# Reading a Binder Interface: A Minibinder Against a HigA Antidote Protein

The target is the HigA family addiction module antidote protein from Phaeovibrio sulfidiphilus. HigA proteins are the antitoxin halves of bacterial toxin–antitoxin pairs. The binder is a 70-residue helical minibinder.

Target sequence: MPLHEGTFGLSLPCSGSKGGGIDAVERKNRVPHPGEVLQRTFIDPNGLGINQLARYLGVPAGRVSTIVNGQRAVSADTAVRLARFFGTTALYWMNLQARYDLAQAEESLERQAAAPIPTMAEVLAQPAPVAAPEKKEGRSFLGFPFRKGG

Starting binder sequence: PYSERTRIRVMRQFNRLLDEAGDDFELHDAVMRARRRFLRAMAQGDDDIDPDDLLEEALAEVEEIRRRRQ

Folding the sequences together gives this model.
């Protein structure tokens, strides 16, 4: 069974060397997996069983159980089914998943100790006097693909 | 009995509060207590329970929780 102690980014345990509380900046480590929200906020208060819910949703019980255990993402298909059954929007569930995924990605990036990713503004501010309009070196931008496409 | 339009409006407001609660369990619990009472009253056809009162209770509780967080 899952044992990874991803304790939700609970209150600062002395690990923060920040002098301020965390209320000035939202704690990214407090983001629960959507399955925990499903269990604690929707399943438990309504006295539902995992197998019972799966039957109502028309999905295999394993899908519900692995979501609740934090081992499986809420897909769009599951989000629509949950929304229908519990009377929420489907986007509610997708947002919970997105918040969790972003928090995990941010934690992973922070742990890598890799060189920090520059902002595009930082890159464009480099002191290259590029009035010359050609860069035919085949050089790619340092792997930051974020441009306003639109 | 309360109209379908009232039920839809009140449910929409509860869903807004849930969306705004995001990942905060204390806010979720507050909203869900009132929301569950609302759903139960609708299912039972209990015309003595005013859906707007339940919504106002949830709003007041949410505001109190948010005030403590400042």
């Amino acid at each position: 069974m899952p044992l990874h102690e991803g304790t939700f980014g609970l209150s600062l345990p002395c690990s923060g060397s920040k002098g301020g509380g965390i209320d000035a900046v939202e704690r990214k480590n407090r983001v629960p997996h959507p399955g925990e929200v499903l269990q604690r906020t929707f399943i438990d208060p309504n006295g539902l069983g995992i197998n019972q819910l799966a039957r109502y949703l028309g999905v295999p019980a394993g899908r519900v159980s692995t979501i609740v255990n934090g081992q499986r993402a809420v897909s769009a298909d599951t989000a629509v089914r949950l929304a229908r059954f519990f009377g929420t929007t489907a986007l509610y569930w997708m947002n919970l998943q997105a918040r969790y995924d972003l928090a995990q990605a941010e934690e992973s990036l922070e742990r890598q100790a890799a060189a920090p990713i520059p902002t595009m503004a930082e890159v464009l501010a480099q002191p290259a006097p590029v009035a010359a309009p050609e860069k035919k070196e085949g050089r790619s931008f340092l792997g930051f693909p974020f441009r306003k496409g639109g | 009995p309360y109209s379908e339009r009232t039920r839809i409006r009140v449910m929409r407001q509860f869903n807004r509060l849930l969306d705004e609660a995001g990942d905060d369990f204390e806010l979720h619990d507050a909203v869900m207590r009132a929301r569950r009472r609302f759903l139960r009253a609708m299912a039972q056809g209990d015309d003595d329970i005013d859906p707007d009162d339940l919504l106002e209770e949830a709003l007041a509780e949410v505001e109190e929780i948010r005030r403590r967080r400042q």

Every structure and every verdict on binding here comes from computational prediction; nothing has been measured at the bench.

The target site combines helical residues (Glu36, Val37, Arg40, Thr41, Phe42, Pro45, Asn46, Tyr92, Leu96, Arg99) with loop residues (Val31, Pro32, Gly87, Thr88, Thr89). In the starting model, binder helix 1 supplies Asn15, whose side chain hydrogen-bonds to the backbone of target Gly87, and Leu18, which rests on target Tyr92. In the following loop, Asp23 touches target Val31 and Pro32. Helix 2 supplies Phe25, against target Pro32, Glu36, Val37 and Arg40; His28, on Thr41 and Tyr92; Met32, on Thr41 and Phe42; Arg35, hydrogen-bonded to the backbone of Phe86 and Gly87; and Arg36, on Pro45.

Each mutant is built on the incumbent, the best design so far, which is replaced only when a mutant is predicted to do better. The first incumbent is the starting design.

## 1. Gln13Ala + Asp23Gly + Asp47Ser

The Gln13Ala + Asp23Gly + Asp47Ser mutant is predicted to engage the target about as strongly as the incumbent does, so the incumbent stays. Binder residues 13 and 47 have no steady target contact before or after. In the loop, Asp23 rests on target Val31 and Pro32, while Gly23 makes only glancing contact there. Glycine has no side chain to offer, yet the predicted cost is negligible, perhaps because Asp23 contributes little in this pose.

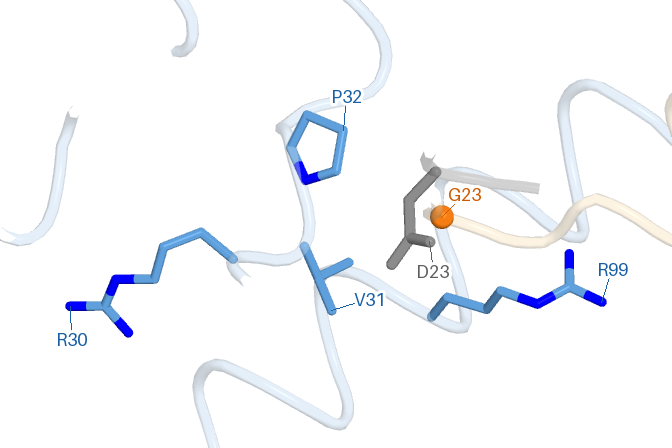
Asp23Gly in close-up, with the old side chain gray, the new residue orange, and target Arg30, Val31, Pro32 and Arg99 blue. In every panel, a dashed line is a polar contact in that particular model; the text goes by what most predictions agree on, which may be fewer bonds.

## 2. Met11Leu + Leu18Pro

The binder bearing Met11Leu + Leu18Pro is predicted to engage the target less tightly than the incumbent, which stays. Both edits lie in helix 1, where Met11 grazes target Gly87 and Leu18 rests on Tyr92. The model no longer places the mutant with confidence, so there are no new contacts to read. Proline tends to disrupt helices, which may contribute, but the two edits are not separated.

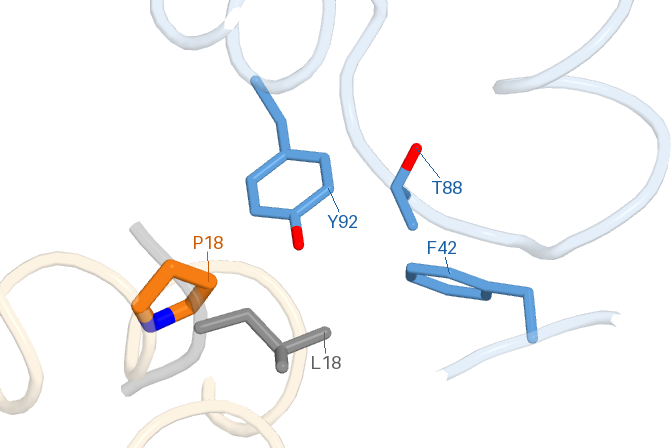
Leu18Pro, with the mutant laid onto the earlier design's pose, beside target Phe42, Thr88 and Tyr92.

## 3. Met11Phe + Leu18Phe

Met11Phe + Leu18Phe yields a binder that, by prediction, grips the target less firmly than the incumbent, which remains in place. The same two helix 1 positions now carry aromatic rings in place of the side chains near target Gly87 and on Tyr92. Again the binding pose is uncertain. The larger rings may crowd this patch, though the model cannot say which one matters.

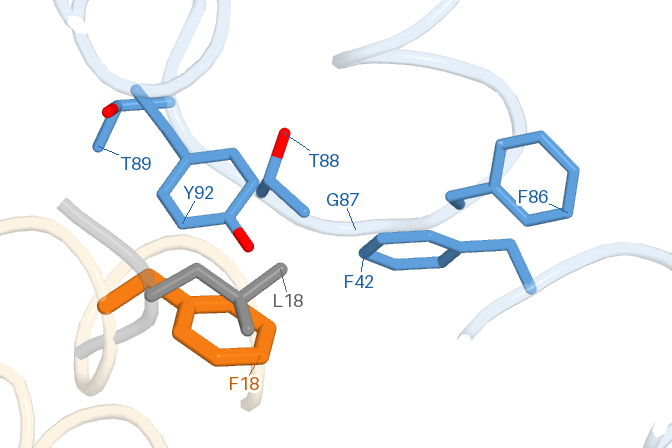
Leu18Phe in close-up, with target Phe42, Phe86, Gly87, Thr88, Thr89 and Tyr92.

## 4. Asn15Leu + Phe25Tyr

The Asn15Leu + Phe25Tyr mutant is predicted to engage the target less strongly than the incumbent, which is kept. In the incumbent, Asn15 hydrogen-bonds to the backbone of target Gly87 and touches Thr88, while Phe25 covers Pro32, Glu36, Val37 and Arg40. The mutant has no reliable pose. Leucine's side chain cannot form a hydrogen bond, a plausible part of the loss, but Phe25Tyr changes at the same time.

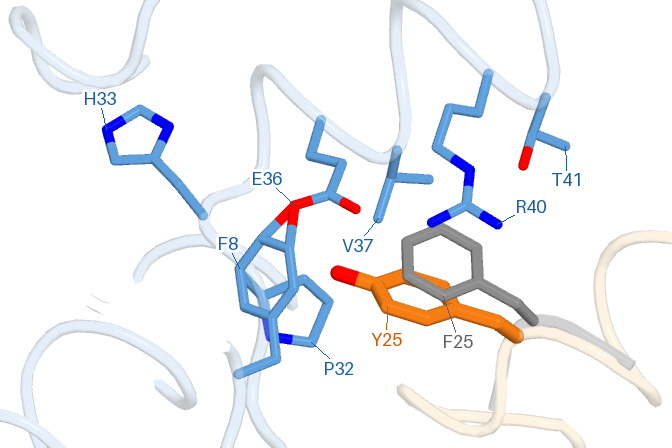
Phe25Tyr, with the mutant laid onto the earlier design's pose, beside target Phe8, Pro32, His33, Glu36, Val37, Arg40 and Thr41.

## 5. Phe25Ser + Arg36Gly

The binder bearing Phe25Ser + Arg36Gly is predicted to engage the target less tightly than the incumbent, so neither edit is carried forward. Both positions are in helix 2: Phe25 spans target Pro32, Glu36, Val37 and Arg40, and Arg36 lies on Pro45. The model cannot settle on how the mutant binds. Serine is small and polar, so it probably cannot replace the apolar surface of Phe25; the share due to Arg36Gly is unknown.

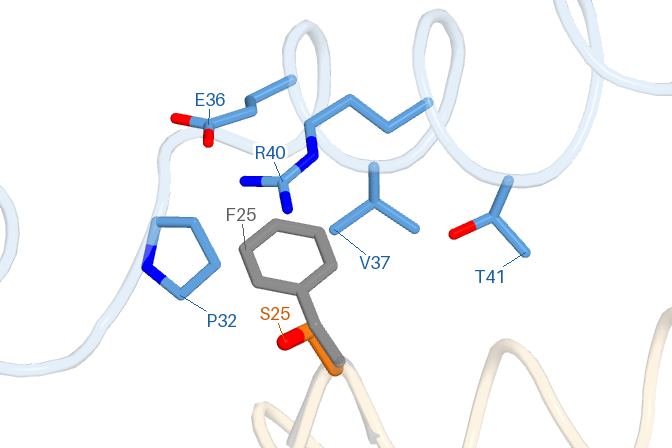
Phe25Ser, with the mutant laid onto the earlier design's pose, beside target Pro32, Glu36, Val37, Arg40 and Thr41.

## 6. Glu26Asp + His28Leu + Asp47Ser

Glu26Asp + His28Leu + Asp47Ser yields a binder that, by prediction, grips the target far more firmly than the incumbent. It becomes the new incumbent, with all three edits carried forward. His28 touches target Thr41 and Tyr92 and hydrogen-bonds to Tyr92; Leu28 keeps only Thr41. Residues 26 and 47 have no steady target contact in either model.

The pose shifts, however. Leu18 now also meets target Thr88, the backbone of Gly22 hydrogen-bonds to Tyr92, and Asp23 forms a salt bridge with Arg99. This pairing of opposite charges may help offset the lost histidine contacts, but no single edit can be credited.

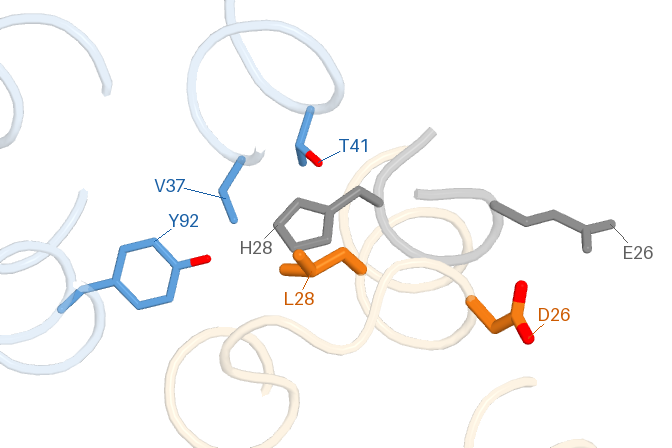
His28Leu and Glu26Asp in close-up, with target Val37, Thr41 and Tyr92.

## 7. Met11Phe + Asp23Thr + Phe25Val

The Met11Phe + Asp23Thr + Phe25Val mutant is predicted to engage the target far less strongly than the incumbent, which stays. Before the edits, Met11 brushes target Gly87, Asp23 touches Pro32 and pairs with Arg99, and Phe25 covers Pro32, Glu36, Val37 and Arg40. Afterward, no trustworthy pose emerges. Threonine carries no charge to pair with Arg99, and valine is smaller than phenylalanine; either loss could contribute.

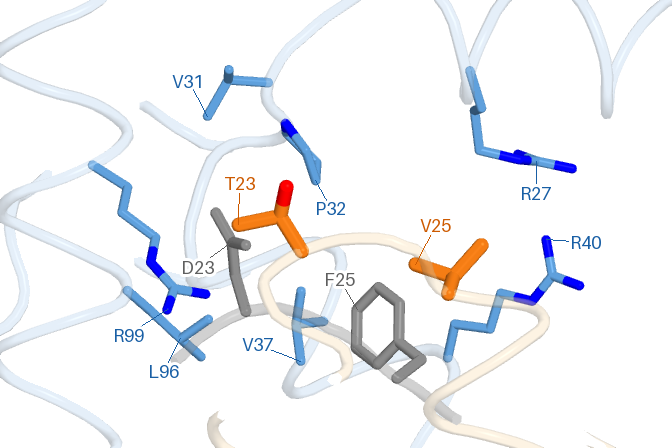
Asp23Thr and Phe25Val in close-up, with target Arg27, Val31, Pro32, Val37, Arg40, Leu96 and Arg99.

## 8. Arg16Ala + Glu56Ala

The binder bearing Arg16Ala + Glu56Ala is predicted to engage the target more tightly than the incumbent. It takes over as incumbent, and both edits are carried forward. Arg16, in helix 1, and Glu56, in helix 3, have no steady target contact, and neither do their alanine replacements. The pose shifts, and Leu18 loses target Thr88 while keeping Tyr92. The contacts therefore do not explain the gain.

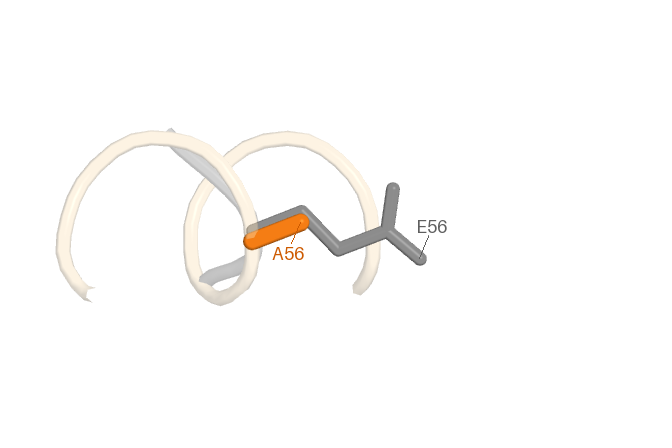
Glu56Ala, with the old binder laid onto the new pose; no target residue is close enough to be drawn.

## 9. Phe25Tyr + Leu28Thr

Phe25Tyr + Leu28Thr yields a binder that, by prediction, grips the target far less firmly than the incumbent, which is retained. Tyr25 keeps target Glu36, Val37 and Arg40 and adds a hydrogen bond to Glu36, but loses Pro32. Leu28 sits on Thr41; Thr28 only grazes Thr41 and Tyr92. Asn15 also loses Thr89. Threonine's smaller, more polar side chain may fill this spot poorly, though the two edits remain entangled.

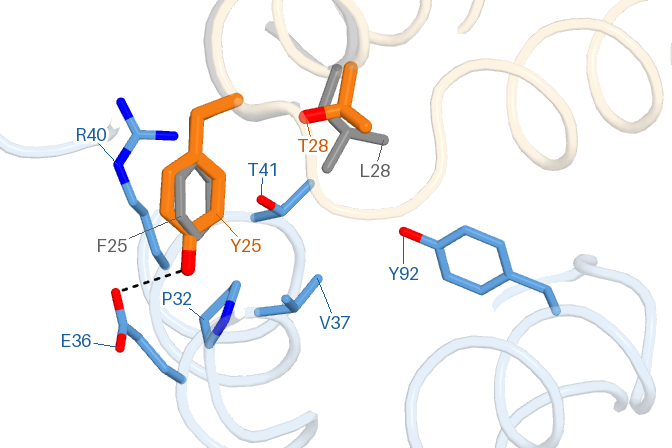
Phe25Tyr and Leu28Thr in close-up, with target Pro32, Glu36, Val37, Arg40, Thr41 and Tyr92.

## 10. Asn15Tyr + Phe25Lys

The Asn15Tyr + Phe25Lys mutant is predicted to engage the target far less strongly than the incumbent, which holds its place. Tyr15 touches target Gly87, Thr88 and Thr89 but lacks the hydrogen bond Asn15 makes to the Gly87 backbone. Phe25 gives up its broad contact for a lysine that merely skims Arg40, and the pose shifts. Lysine and Arg40 are both positively charged, a likely handicap.

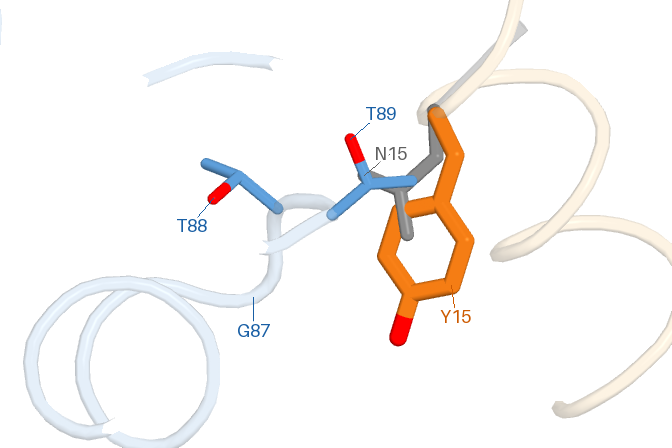
Asn15Tyr, with the old binder laid onto the new pose, beside target Gly87, Thr88 and Thr89.

## 11. Leu18Phe + Asp23Glu + Arg40Leu

The binder bearing Leu18Phe + Asp23Glu + Arg40Leu is predicted to engage the target far less tightly than the incumbent, which stays. Yet Phe18 keeps target Tyr92 and adds Phe42 and Thr88. Glu23 keeps Pro32 and the salt bridge with Arg99, and adds Val31. Binder residue 40 has no steady target contact either way, while Arg36 gains a hydrogen bond to the Pro45 backbone. These contacts offer no explanation for the drop: a longer contact list is not always a better interface.

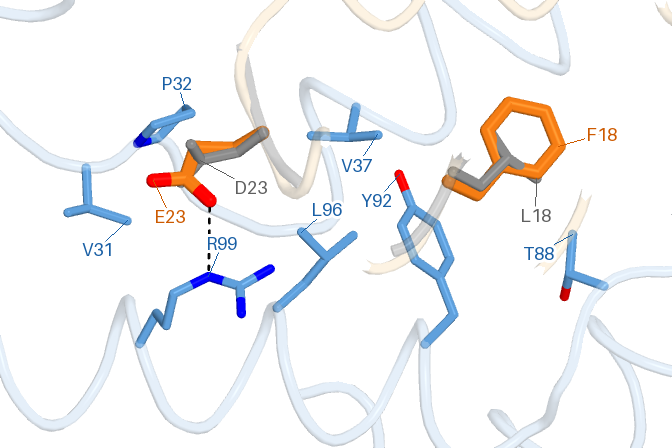
Asp23Glu and Leu18Phe in close-up, with target Val31, Pro32, Val37, Thr88, Tyr92, Leu96 and Arg99.

## 12. Asp19Glu + Ala43Val

Asp19Glu + Ala43Val yields a binder that, by prediction, grips the target about as firmly as the incumbent, so neither edit is adopted. Asp19, in helix 1, just reaches target Thr89 and Tyr92. The longer Glu19 hydrogen-bonds to Thr89 and rests on Tyr92. Residue 43, in helix 2, has no steady target contact before or after. The pose shifts, and the added contacts bring no predicted net gain.

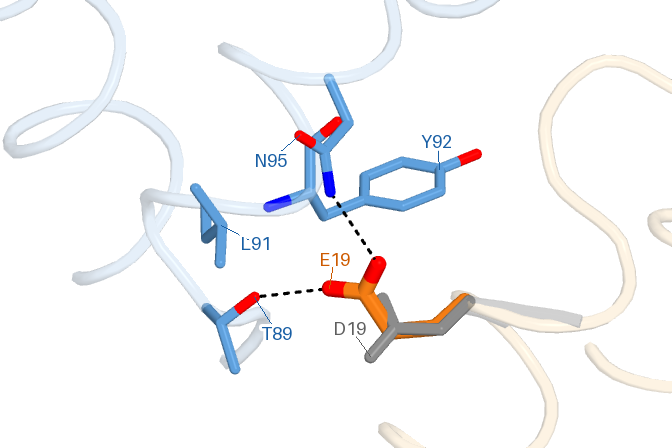
Asp19Glu in close-up, with target Thr89, Leu91, Tyr92 and Asn95.

## 13. Leu28Met + Asp29Glu + Arg35Ile

The Leu28Met + Asp29Glu + Arg35Ile mutant is predicted to engage the target far less strongly than the incumbent, which is kept. All three edits are in helix 2. Met28 trades target Thr41 for Val37, and Glu29 picks up Thr41. Arg35 hydrogen-bonds to the backbone of Phe86 and Gly87; Ile35 has no steady contact. The pose shifts, and the Gly22 backbone loses its hydrogen bond to Tyr92. Isoleucine's side chain cannot hydrogen-bond, a probable but unisolated part of the loss.

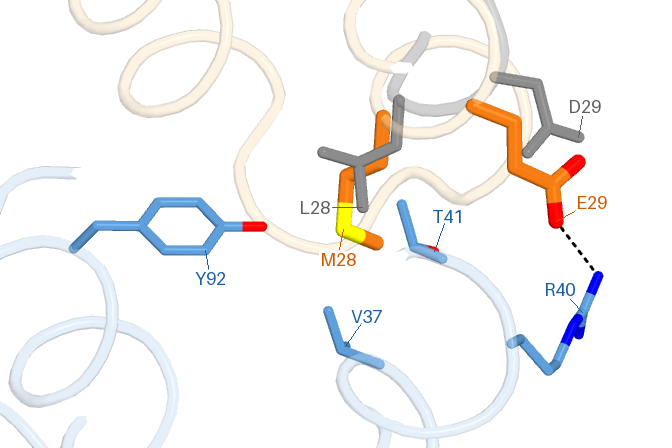
Leu28Met and Asp29Glu, with the old binder laid onto the new pose, beside target Val37, Arg40, Thr41 and Tyr92.

## 14. Asn15Tyr + Leu28Ile

The binder bearing Asn15Tyr + Leu28Ile is predicted to engage the target far less tightly than the incumbent, which remains. Ile28 still sits on target Thr41. Tyr15 touches Gly87, Thr88 and Thr89, but the hydrogen bond to the Gly87 backbone is gone. Leu18 gains Thr88, Asp19 a hydrogen bond to Thr89, and Phe25 Thr41, while Met32 loses Thr41. The missing Asn15 hydrogen bond may outweigh these gains.

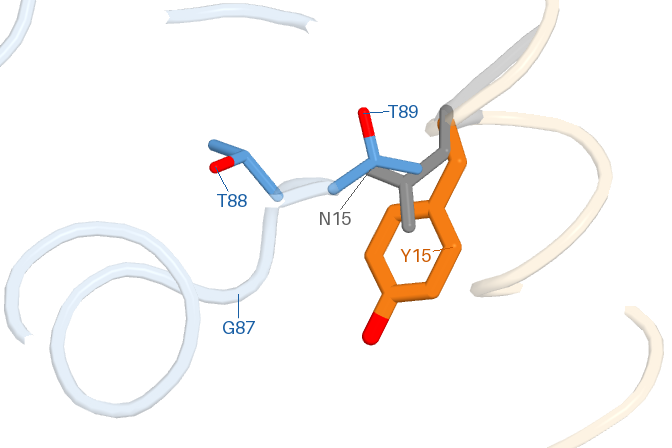
Asn15Tyr in close-up, with target Gly87, Thr88 and Thr89.

## 15. Asp23Lys + Arg36Lys

Asp23Lys + Arg36Lys yields a binder that, by prediction, grips the target far less firmly than the incumbent, which stays. Lys23 touches target Val31 and Pro32 but loses the salt bridge with Arg99. Arg36 only grazes Pro45 and Asn46, whereas Lys36 hydrogen-bonds to the Pro45 backbone. Placing a positive charge at position 23, near the positive Arg99, is the likelier source of trouble.

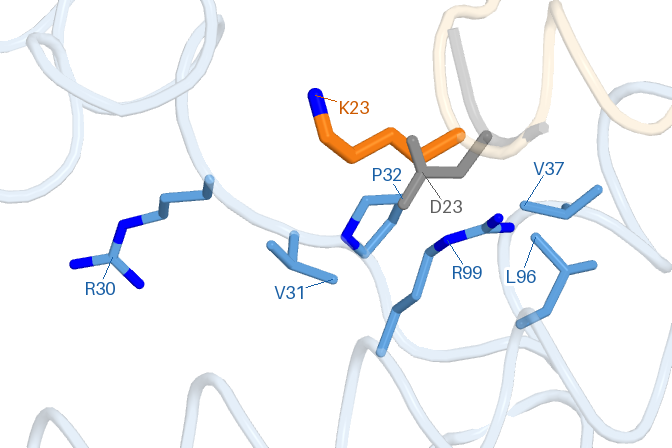
Asp23Lys in close-up, with target Arg30, Val31, Pro32, Val37, Leu96 and Arg99.

## 16. Leu18Glu + Asp23Asn + Arg40His

The Leu18Glu + Asp23Asn + Arg40His mutant is predicted to engage the target far less strongly than the incumbent, which is kept. Leu18 rests on target Tyr92, Asp23 touches Pro32 and pairs with Arg99, and Arg40 has no steady contact. The mutant yields no dependable pose. Glu18 puts a charge where an apolar side chain sat, and Asn23 lacks the charge for a salt bridge; both may hurt.

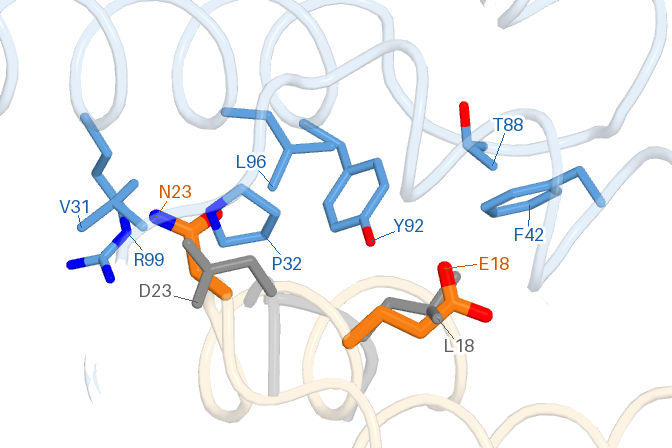
Asp23Asn and Leu18Glu, with the mutant laid onto the earlier design's pose, beside target Val31, Pro32, Phe42, Thr88, Tyr92, Leu96 and Arg99.

## The final design

The overall best is the mutant from section 8, which carries Arg16Ala, Glu26Asp, His28Leu, Asp47Ser and Glu56Ala. It is predicted to bind far more strongly than the starting design, through an interface modelled with confidence.

Final binder sequence: PYSERTRIRVMRQFNALLDEAGDDFDLLDAVMRARRRFLRAMAQGDSDIDPDDLLAEALAEVEEIRRRRQ

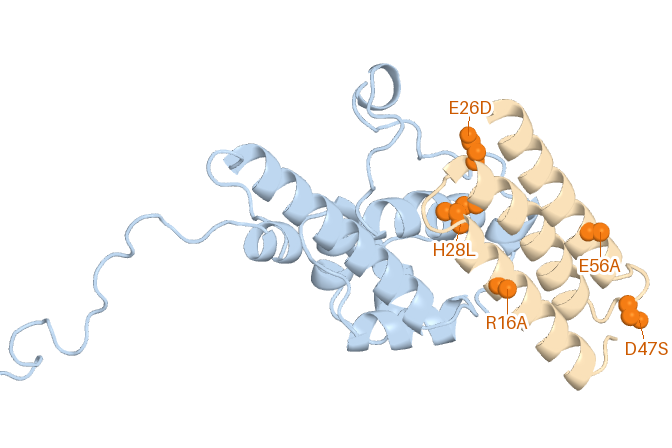
The whole final complex, with the target pale blue, the binder pale orange, and the side chains that differ from the start as orange spheres.

## What this target wants from a binder

The predictions favor a mostly apolar helical face, framed by a few well-placed polar contacts. At binder position 25, phenylalanine covers target Pro32, Glu36, Val37 and Arg40; every mutant replacing it, with tyrosine, serine, valine or lysine, is predicted to do worse. At position 18, leucine against Tyr92 is favored over proline, phenylalanine or glutamate. At position 28, leucine on Thr41 belongs to the best design, and mutants with threonine, methionine or isoleucine fall behind. Met32, on Thr41 and Phe42, completes this face but is never edited.

Among the polar positions, 15 favors asparagine, which hydrogen-bonds to the Gly87 backbone; leucine and tyrosine appear only in weaker mutants. Arg35 reaches the backbone of Phe86 and Gly87, and its one replacement, isoleucine, accompanies a large predicted loss. Position 23 favors aspartate once it pairs with Arg99. Glycine costs little in the starting pose, before that salt bridge exists, and even glutamate, which keeps the bridge, appears in a much weaker mutant.

These lessons carry some doubt, because every mutant combines edits. The predictions advise against putting a positive charge near Arg40 or Arg99, a polar or charged side chain in place of Phe25 or Leu18, or extra bulk at position 18 simply to gain contacts. They also suggest looking beyond the interface: Arg16Ala + Glu56Ala improves the predicted result without touching the target.